Client: The target is a DUF2694 domain-containing protein from Mycobacterium sp.: MQTQTESPTYVESSRDGAVMVEIDSDGLVQRVQIEPEVNAEWTAEVLAERLFHLYTLAVMRARCDHLKRMNEAGADLPPSDAWPSQEQVAAYRARWVTF

The starting nanobody, numbered sequentially like the target, is: QVQLQESGGGLVQAGGSLRLSCAASGSGFRFVAMGWYRQAPGKEREFVATIFVVGVTLYADSVKGRFTISRDNAKNTVYLQMNSLKPEDTAVYYCAVRAIPPSPGAFPYRYWGQGTQVTVSS

Predicted starting complex, target first:
Amino acid sequence: MQTQTESPTYVESSRDGAVMVEIDSDGLVQRVQIEPEVNAEWTAEVLAERLFHLYTLAVMRARCDHLKRMNEAGADLPPSDAWPSQEQVAAYRARWVTF
Amino acid sequence: QVQLQESGGGLVQAGGSLRLSCAASGSGFRFVAMGWYRQAPGKEREFVATIFVVGVTLYADSVKGRFTISRDNAKNTVYLQMNSLKPEDTAVYYCAVRAIPPSPGAFPYRYWGQGTQVTVSS
């Protein structure tokens, strides 16, 4: 039985795992990990952009889960930009998280 | 909506220092990343530095070791300490923030300041 002592976290990373972002269910960043090789291989602007995309995807997953829980409790809310469907999450990953 | 108030630009001799500030406001917004871009006349806007809410800092190679970015989370204010300034640092500097809006129906956006002029004389 799981109590309400800890929120789930959402982790997103680059394909090789060299860059990783972890957030809680409210979108608060818990951890960012960047392997040293990335700083030599990616420009700072590219890294900043990719960190933001990893973060945004993690937020979308957290919001998708939250929408699912609300609808299971009877709220009957449609998907939206704030409450993305799983299809919208997958589309964002395919479009922006290609690294 | 997000409002950004930039300050600290001006004219300085080469080798000198300036400190830029940008205060962000917007009820309910979560300011994830705050930073700076710059644009010199006839050139494209270029990345300078960014700081994430958890303190990760990223710098363009051209400013590493000379510029330091920091933030005051209580004030939602980002600072850029610019030391050892060179004439090639002359540009309009733009505050750039990435934030999550407070209400349903929006994804995190990037917001731009009006810009502040930095001029470094020889």
């Amino acid at each position: 039985m799981q109590t309400q002592t800890e929120s789930p976290t959402y982790v997103e990373s680059s394909r090789d795992g060299a860059v990783m972002v972890e957030i809680d269910s409210d979108g608060l960043v818990q951890r960012v990990q960047i392997e040293p090789e990335v700083n030599a291989e990616w420009t700072a602007e590219v890294l900043a952009e990719r960190l933001f995309h990893l973060y945004t995807l993690a937020v979308m997953r957290a919001r998708c889960d939250h929408l699912k829980r609300m609808n299971e409790a009877g709220a009957d809310l449609p998907p939206s930009d704030a409450w993305p469907s799983q299809e919208q999450v997958a589309a964002y990953r395919a479009r922006w998280v290609t690294f | 909506q997000v409002q950004l108030q930039e300050s600290g630009g001006g004219l300085v001799q080469a080798g000198g220092s300036l400190r830029l500030s940008c205060a962000a406001s917007g009820s309910g917004f979560r300011f994830v990343a705050m930073g700076w871009y710059r644009q010199a006349p006839g050139k494209e806007r270029e990345f300078v530095a960014t700081i994430f809410v958890v303190g990760v800092t990223l710098y363009a190679d051209s400013v590493k070791g000379r510029f330091t970015i920091s933030r005051d989370n209580a004030k939602n204010t980002v600072y850029l300490q610019m030391n050892s300034l060179k004439p090639e640092d002359t540009a309009v500097y733009y505050c750039a923030v990435r934030a999550i809006p407070p209400s349903p129906g929006a994804f995190p956006y990037r917001y731009w300041g009006q810009g502040t002029q930095v001029t470094v004389s020889s």

Consultant: All structures and binding outcomes here are computed predictions, and none comes from an assay.

Client: What does P102R do in CDR3, where the proline has no steady target contact?

Consultant: It is predicted to be advantageous and becomes the reference, our running best. The arginine only grazes target R63, but the backbones of binder P101 and S103 now hydrogen-bond to R63, and binder P108 meets target T56. Removing proline may let the loop settle.

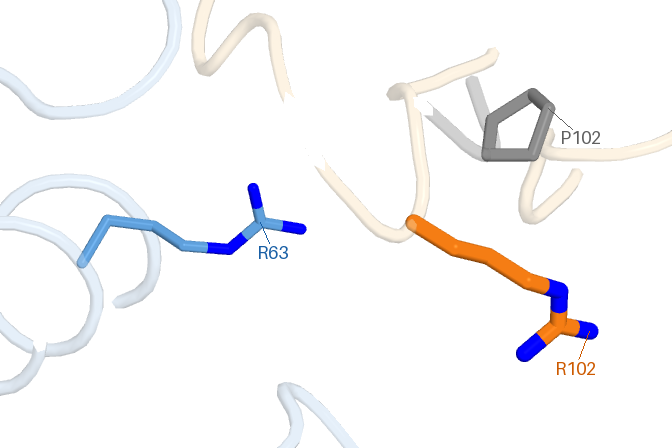
P102R near target R63, with the old side chain gray, the new one orange and target residues blue. Each close-up shows one of several predicted models, with close polar atoms joined by dashes; the text goes by what most predictions agree on, which may be fewer bonds.

Client: And R98Y? This CDR3 arginine rests against target F52.

Consultant: The edit is predicted to be tolerated, leaving the reference unchanged. Tyrosine keeps that packing and hydrogen-bonds to target E49, but the bonds from binder Y37 and S103 to target E45 and R63 disappear. Gains and losses may cancel.

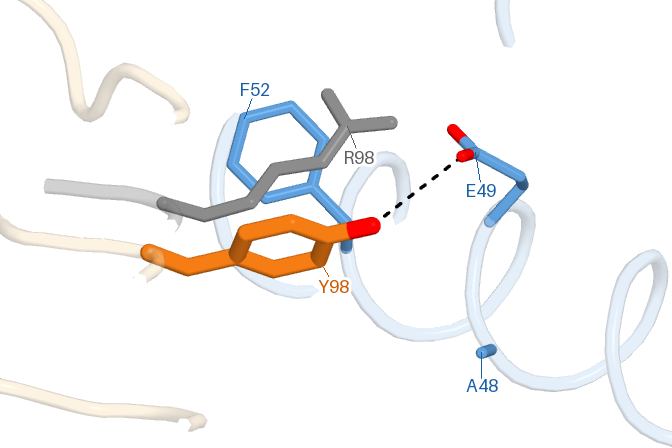
R98Y beside target A48, E49 and F52.

Client: What about S103G with G105I? The serine's backbone bonds to target R63, while the glycine brushes target R63 and A82.

Consultant: Together they are predicted to be strongly advantageous, and both enter the reference. G103 keeps the backbone bond, I105 packs against target T56 and M60, and nearby contacts rearrange. Isoleucine plausibly covers nonpolar helix surface while glycine eases the turn, but neither edit can be credited alone.

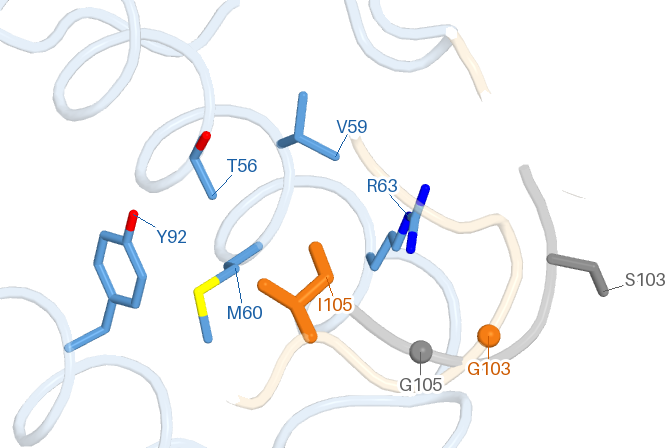
G105I and S103G near target T56, V59, M60, R63 and Y92, with the old binder overlaid on the new pose.

Client: In CDR1, A33 makes no lasting contact. How does A33L fare?

Consultant: It is predicted to be advantageous and is carried forward. Leucine reaches target A48 and F52, probably filling space that alanine leaves empty. The binder's own F52 shifts from those residues toward target V32 and Y55.

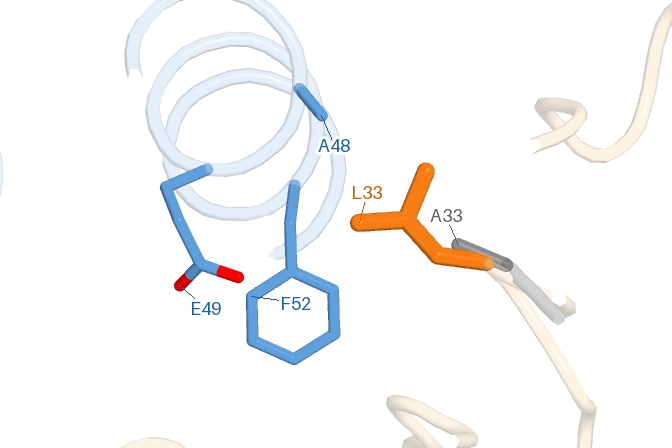
A33L beside target A48, E49 and F52.

Client: Binder P101 bonds to target R63 through its backbone. What happens with P101S?

Consultant: Serine is predicted to be tolerated, and the reference stays. The bond persists, as suits an interaction that needs no particular side chain.

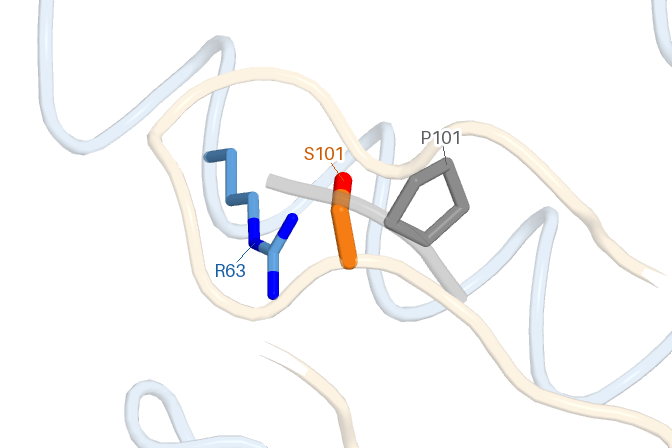
P101S near target R63.

Client: What of L33V, where leucine lies against target A48 and F52?

Consultant: That edit is predicted to be damaging, so leucine remains. Valine touches target F52 but loses A48, which binder T50 picks up. It is probably too short to span both.

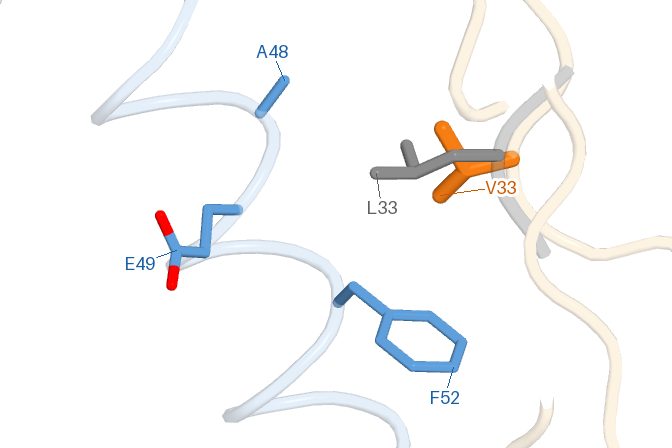
L33V beside target A48, E49 and F52.

Client: How about P104K, replacing a CDR3 proline that sits against target D81?

Consultant: It is predicted to be tolerated, without displacing the reference. Despite the opposite charges, lysine only skims D81 and forms no salt bridge.

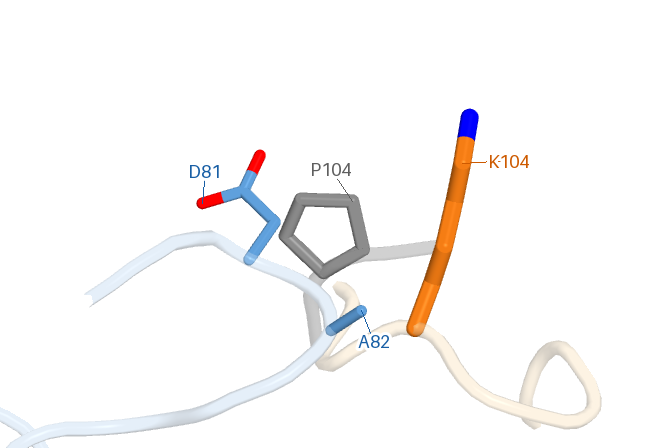
P104K near target D81 and A82, with the old binder overlaid on the new pose.

Client: And P101D, at the proline whose backbone bonds to target R63?

Consultant: Aspartate is predicted to be tolerated but is not adopted. The backbone bond survives, and binder R102 adds another to R63. No salt bridge appears, suggesting that the acid points away.

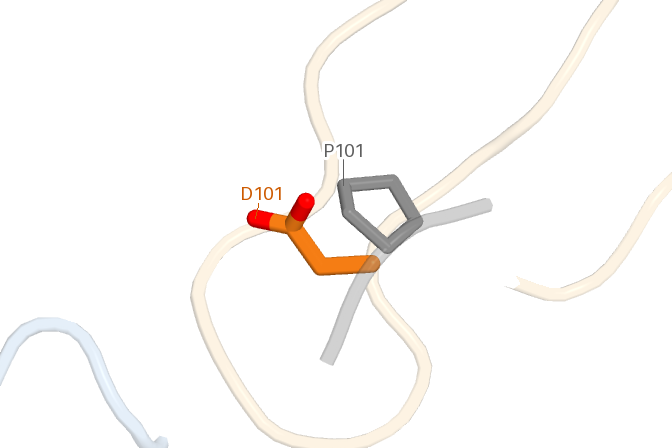
P101D, with no target residue close enough to draw.

Client: Consider V53Q with A106P. The CDR2 valine grazes target V29 and Y55, and the CDR3 alanine has no steady contact.

Consultant: The pair is predicted to be tolerated, so the reference holds. Glutamine packs and hydrogen-bonds with target Y55, while proline stays clear of the target. The cost of taking a polar group out of water may offset the new bond.

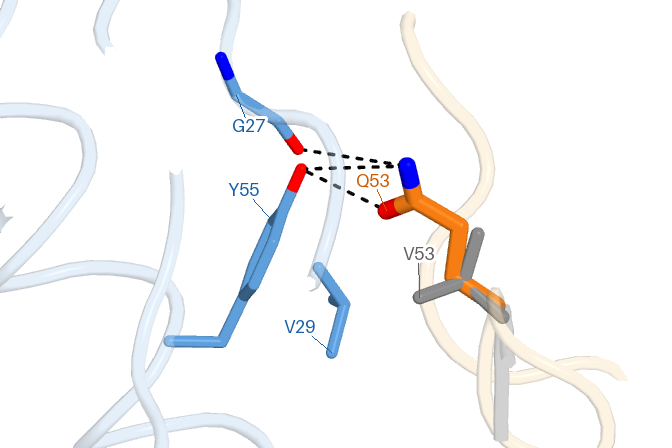
V53Q beside target G27, V29 and Y55.

Client: What does L33M do to leucine's site against target A48 and F52?

Consultant: Methionine is predicted to be tolerated, and the reference keeps leucine. It retains both contacts and adds target L51. A flexible nonpolar chain seems to fill the space about equally well.

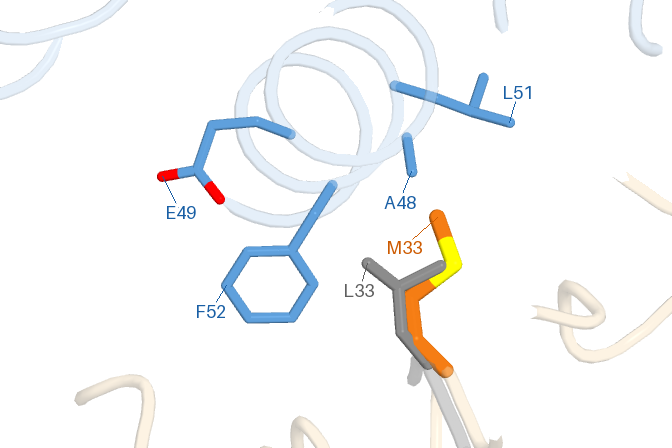
L33M beside target A48, E49, L51 and F52.

Client: R110 in CDR3 forms a salt bridge with target E49. What about R110L?

Consultant: This is predicted to be tolerated, with no change of reference. Leucine makes no steady contact, so the bridge appears dispensable, perhaps because binder R98 also pairs with E49.

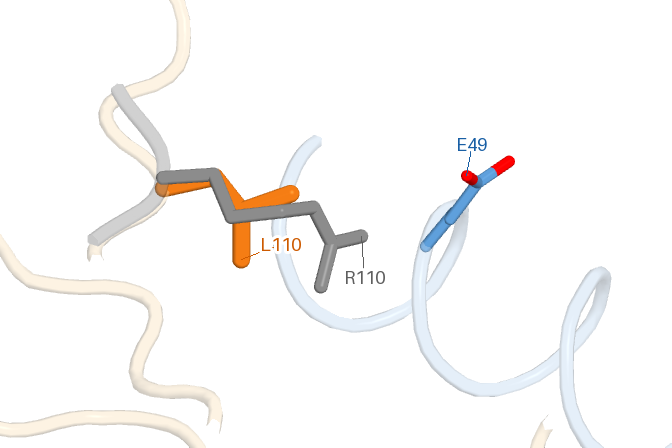
R110L near target E49.

Client: And Y109L next door, where tyrosine only brushes target F52?

Consultant: The swap is predicted to be tolerated and is not kept. Leucine brushes the same ring, while binder V56 and P108 lose their packing on target V32 and F52. The position seems peripheral.

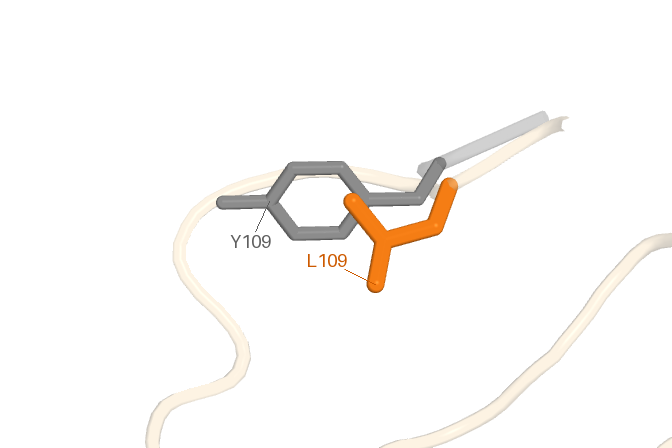
Y109L, with no target residue close enough to draw.

Client: The binder's F52, in CDR2, nestles against target V32, L51 and Y55. How does F52G fare?

Consultant: It is predicted to be severely damaging and is dropped. The variant cannot be placed reliably on the target, so its contacts are unknown. Removing the ring probably hollows out a hydrophobic core, and glycine may also loosen the loop.

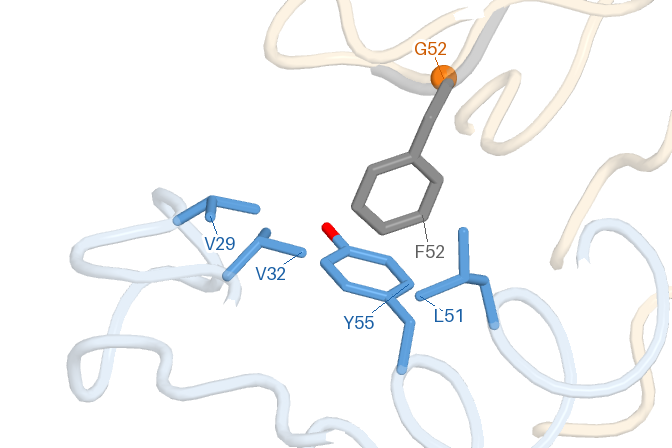
Binder F52G near target V29, V32, L51 and Y55, with the variant overlaid on the earlier design's pose.

Client: What about L33W, at the leucine touching target A48 and F52?

Consultant: Tryptophan is predicted to be severely damaging, so leucine stays. It packs against target A48, L51 and F52 and hydrogen-bonds to the A48 backbone, so contacts alone do not explain the result. With alanine and valine apparently too small and methionine acceptable, this rigid ring system is probably too bulky.

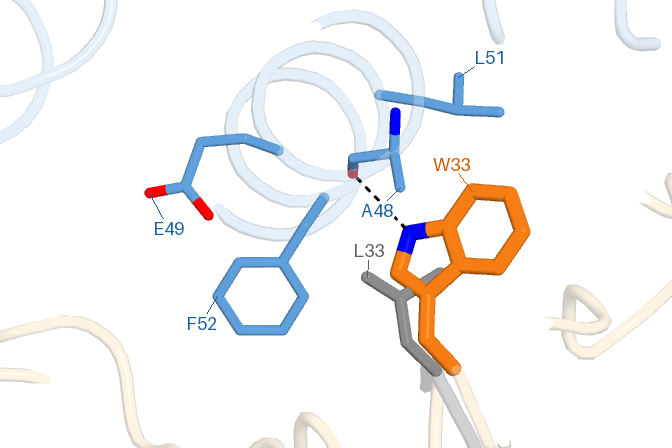
L33W beside target A48, E49, L51 and F52.

Client: And L58V with I105L? The CDR2 leucine covers target L47 and A48, and the isoleucine covers target T56 and M60.

Consultant: The combination is predicted to be damaging, and neither edit is retained. V58 keeps target L47 but trades A48 for A44. L105 loses its helix packing and makes a backbone hydrogen bond with target D81. Either loss of nonpolar fit could be responsible.

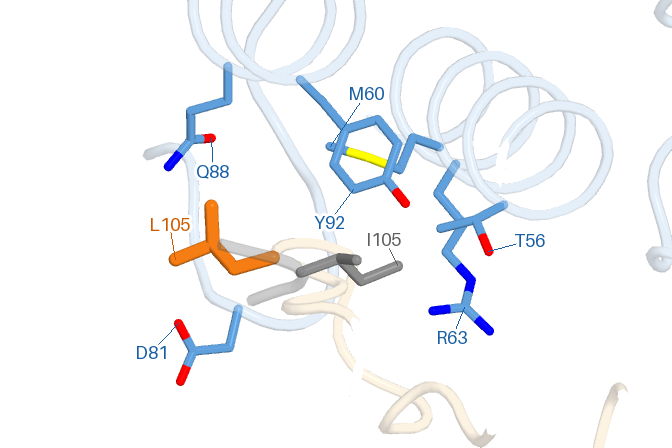
I105L among target T56, M60, R63, D81, Q88 and Y92.

Client: In the reference, F107 of CDR3 has no steady contact. What does F107Y do?

Consultant: It is predicted to be tolerated, and the reference stands. Tyrosine just grazes target W96, so the added hydroxyl seems to find no useful partner.

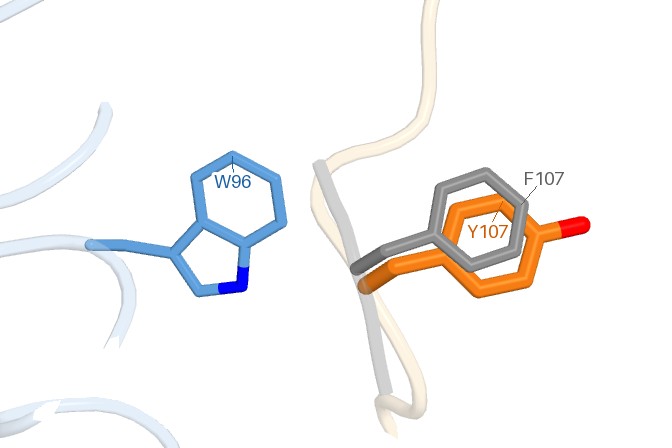
F107Y near target W96.

Client: How about L58D, where leucine rests on target L47 and A48?

Consultant: That variant is predicted to be severely damaging and is discarded. No dependable binding arrangement emerges. Aspartate would put a charge against a nonpolar patch close to target E45, which probably combines lost packing with repulsion.

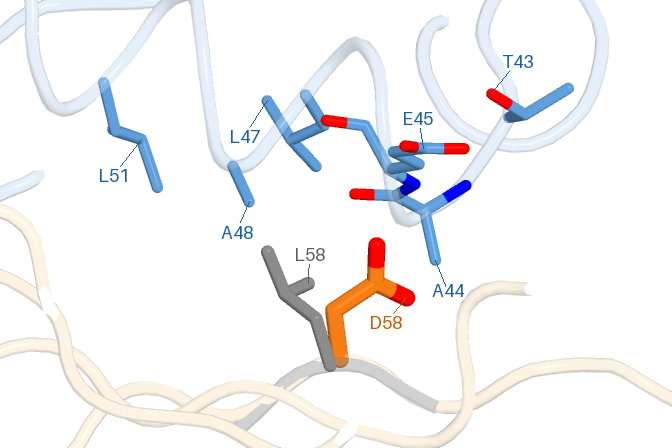
L58D near target T43, A44, E45, L47, A48 and L51, with the variant overlaid on the earlier design's pose.

Client: And P101A, given that proline's backbone bond to target R63?

Consultant: Alanine is predicted to be tolerated, though not adopted. It has no steady contact, so even that bond appears optional.

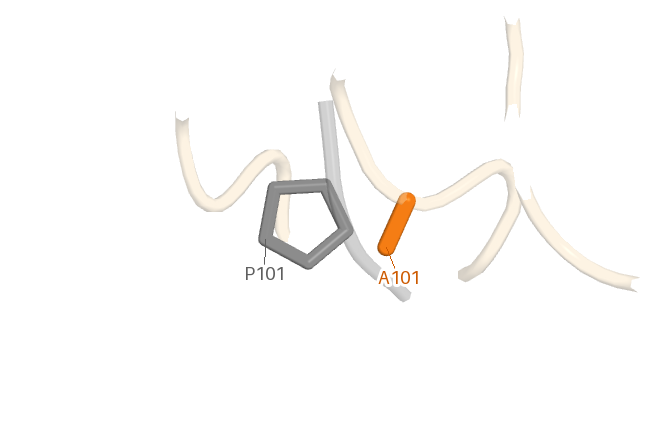
P101A, with no target residue close enough to draw.

Client: What about A106P with Y109S? The alanine has no steady contact, and the tyrosine skims target F52.

Consultant: These edits are predicted to be tolerated, leaving the reference in place. Proline now packs against target T56 and M60, while serine loses touch with the target. Binder I105 already covers that patch in the reference, so there may be little to gain.

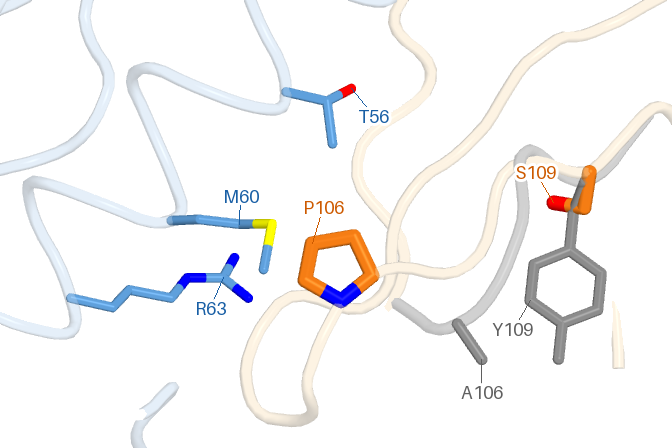
A106P and Y109S near target T56, M60 and R63, with the old binder overlaid on the new pose.

Client: Which design is best overall?

Consultant: The reference carrying A33L, P102R, S103G and G105I is predicted to bind far better than the start, with a confidently modelled interface: QVQLQESGGGLVQAGGSLRLSCAASGSGFRFVLMGWYRQAPGKEREFVATIFVVGVTLYADSVKGRFTISRDNAKNTVYLQMNSLKPEDTAVYYCAVRAIPRGPIAFPYRYWGQGTQVTVSS

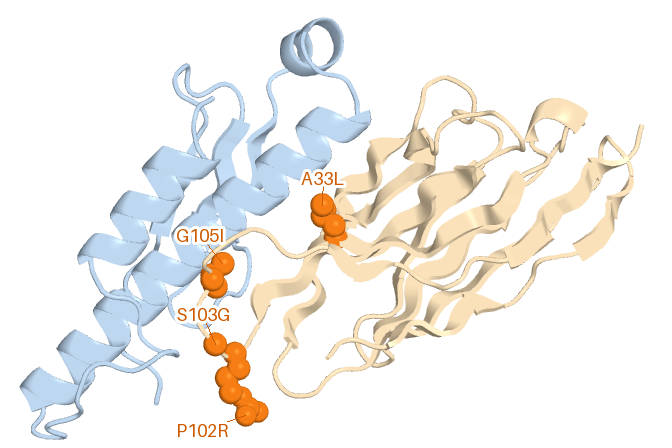
The final complex, with the target pale blue, the binder pale orange and side chains that differ from the start as orange spheres.

Client: What does this target want from a binder?

Consultant: The predictions favor well-fitted nonpolar side chains along its helical face. That means keeping the binder's aromatic F52 against target V32, L51 and Y55, leucine at 58 against target L47 and A48, and leucine or methionine at 33 against target A48 and F52. In CDR3 they favor R102, and G103 paired with I105, which covers target T56 and M60.

Binder R30, Y37 and R98 supply modelled polar contacts to target D26, E45 and E49, while binder positions 101, 104, 107, 109 and 110 accept the substitutions tried. Extra hydrogen bonds do not reliably help. The predictions argue against stripping the ring from binder 52, placing an acid at 58, combining V58 with L105, or making 33 too small or too bulky.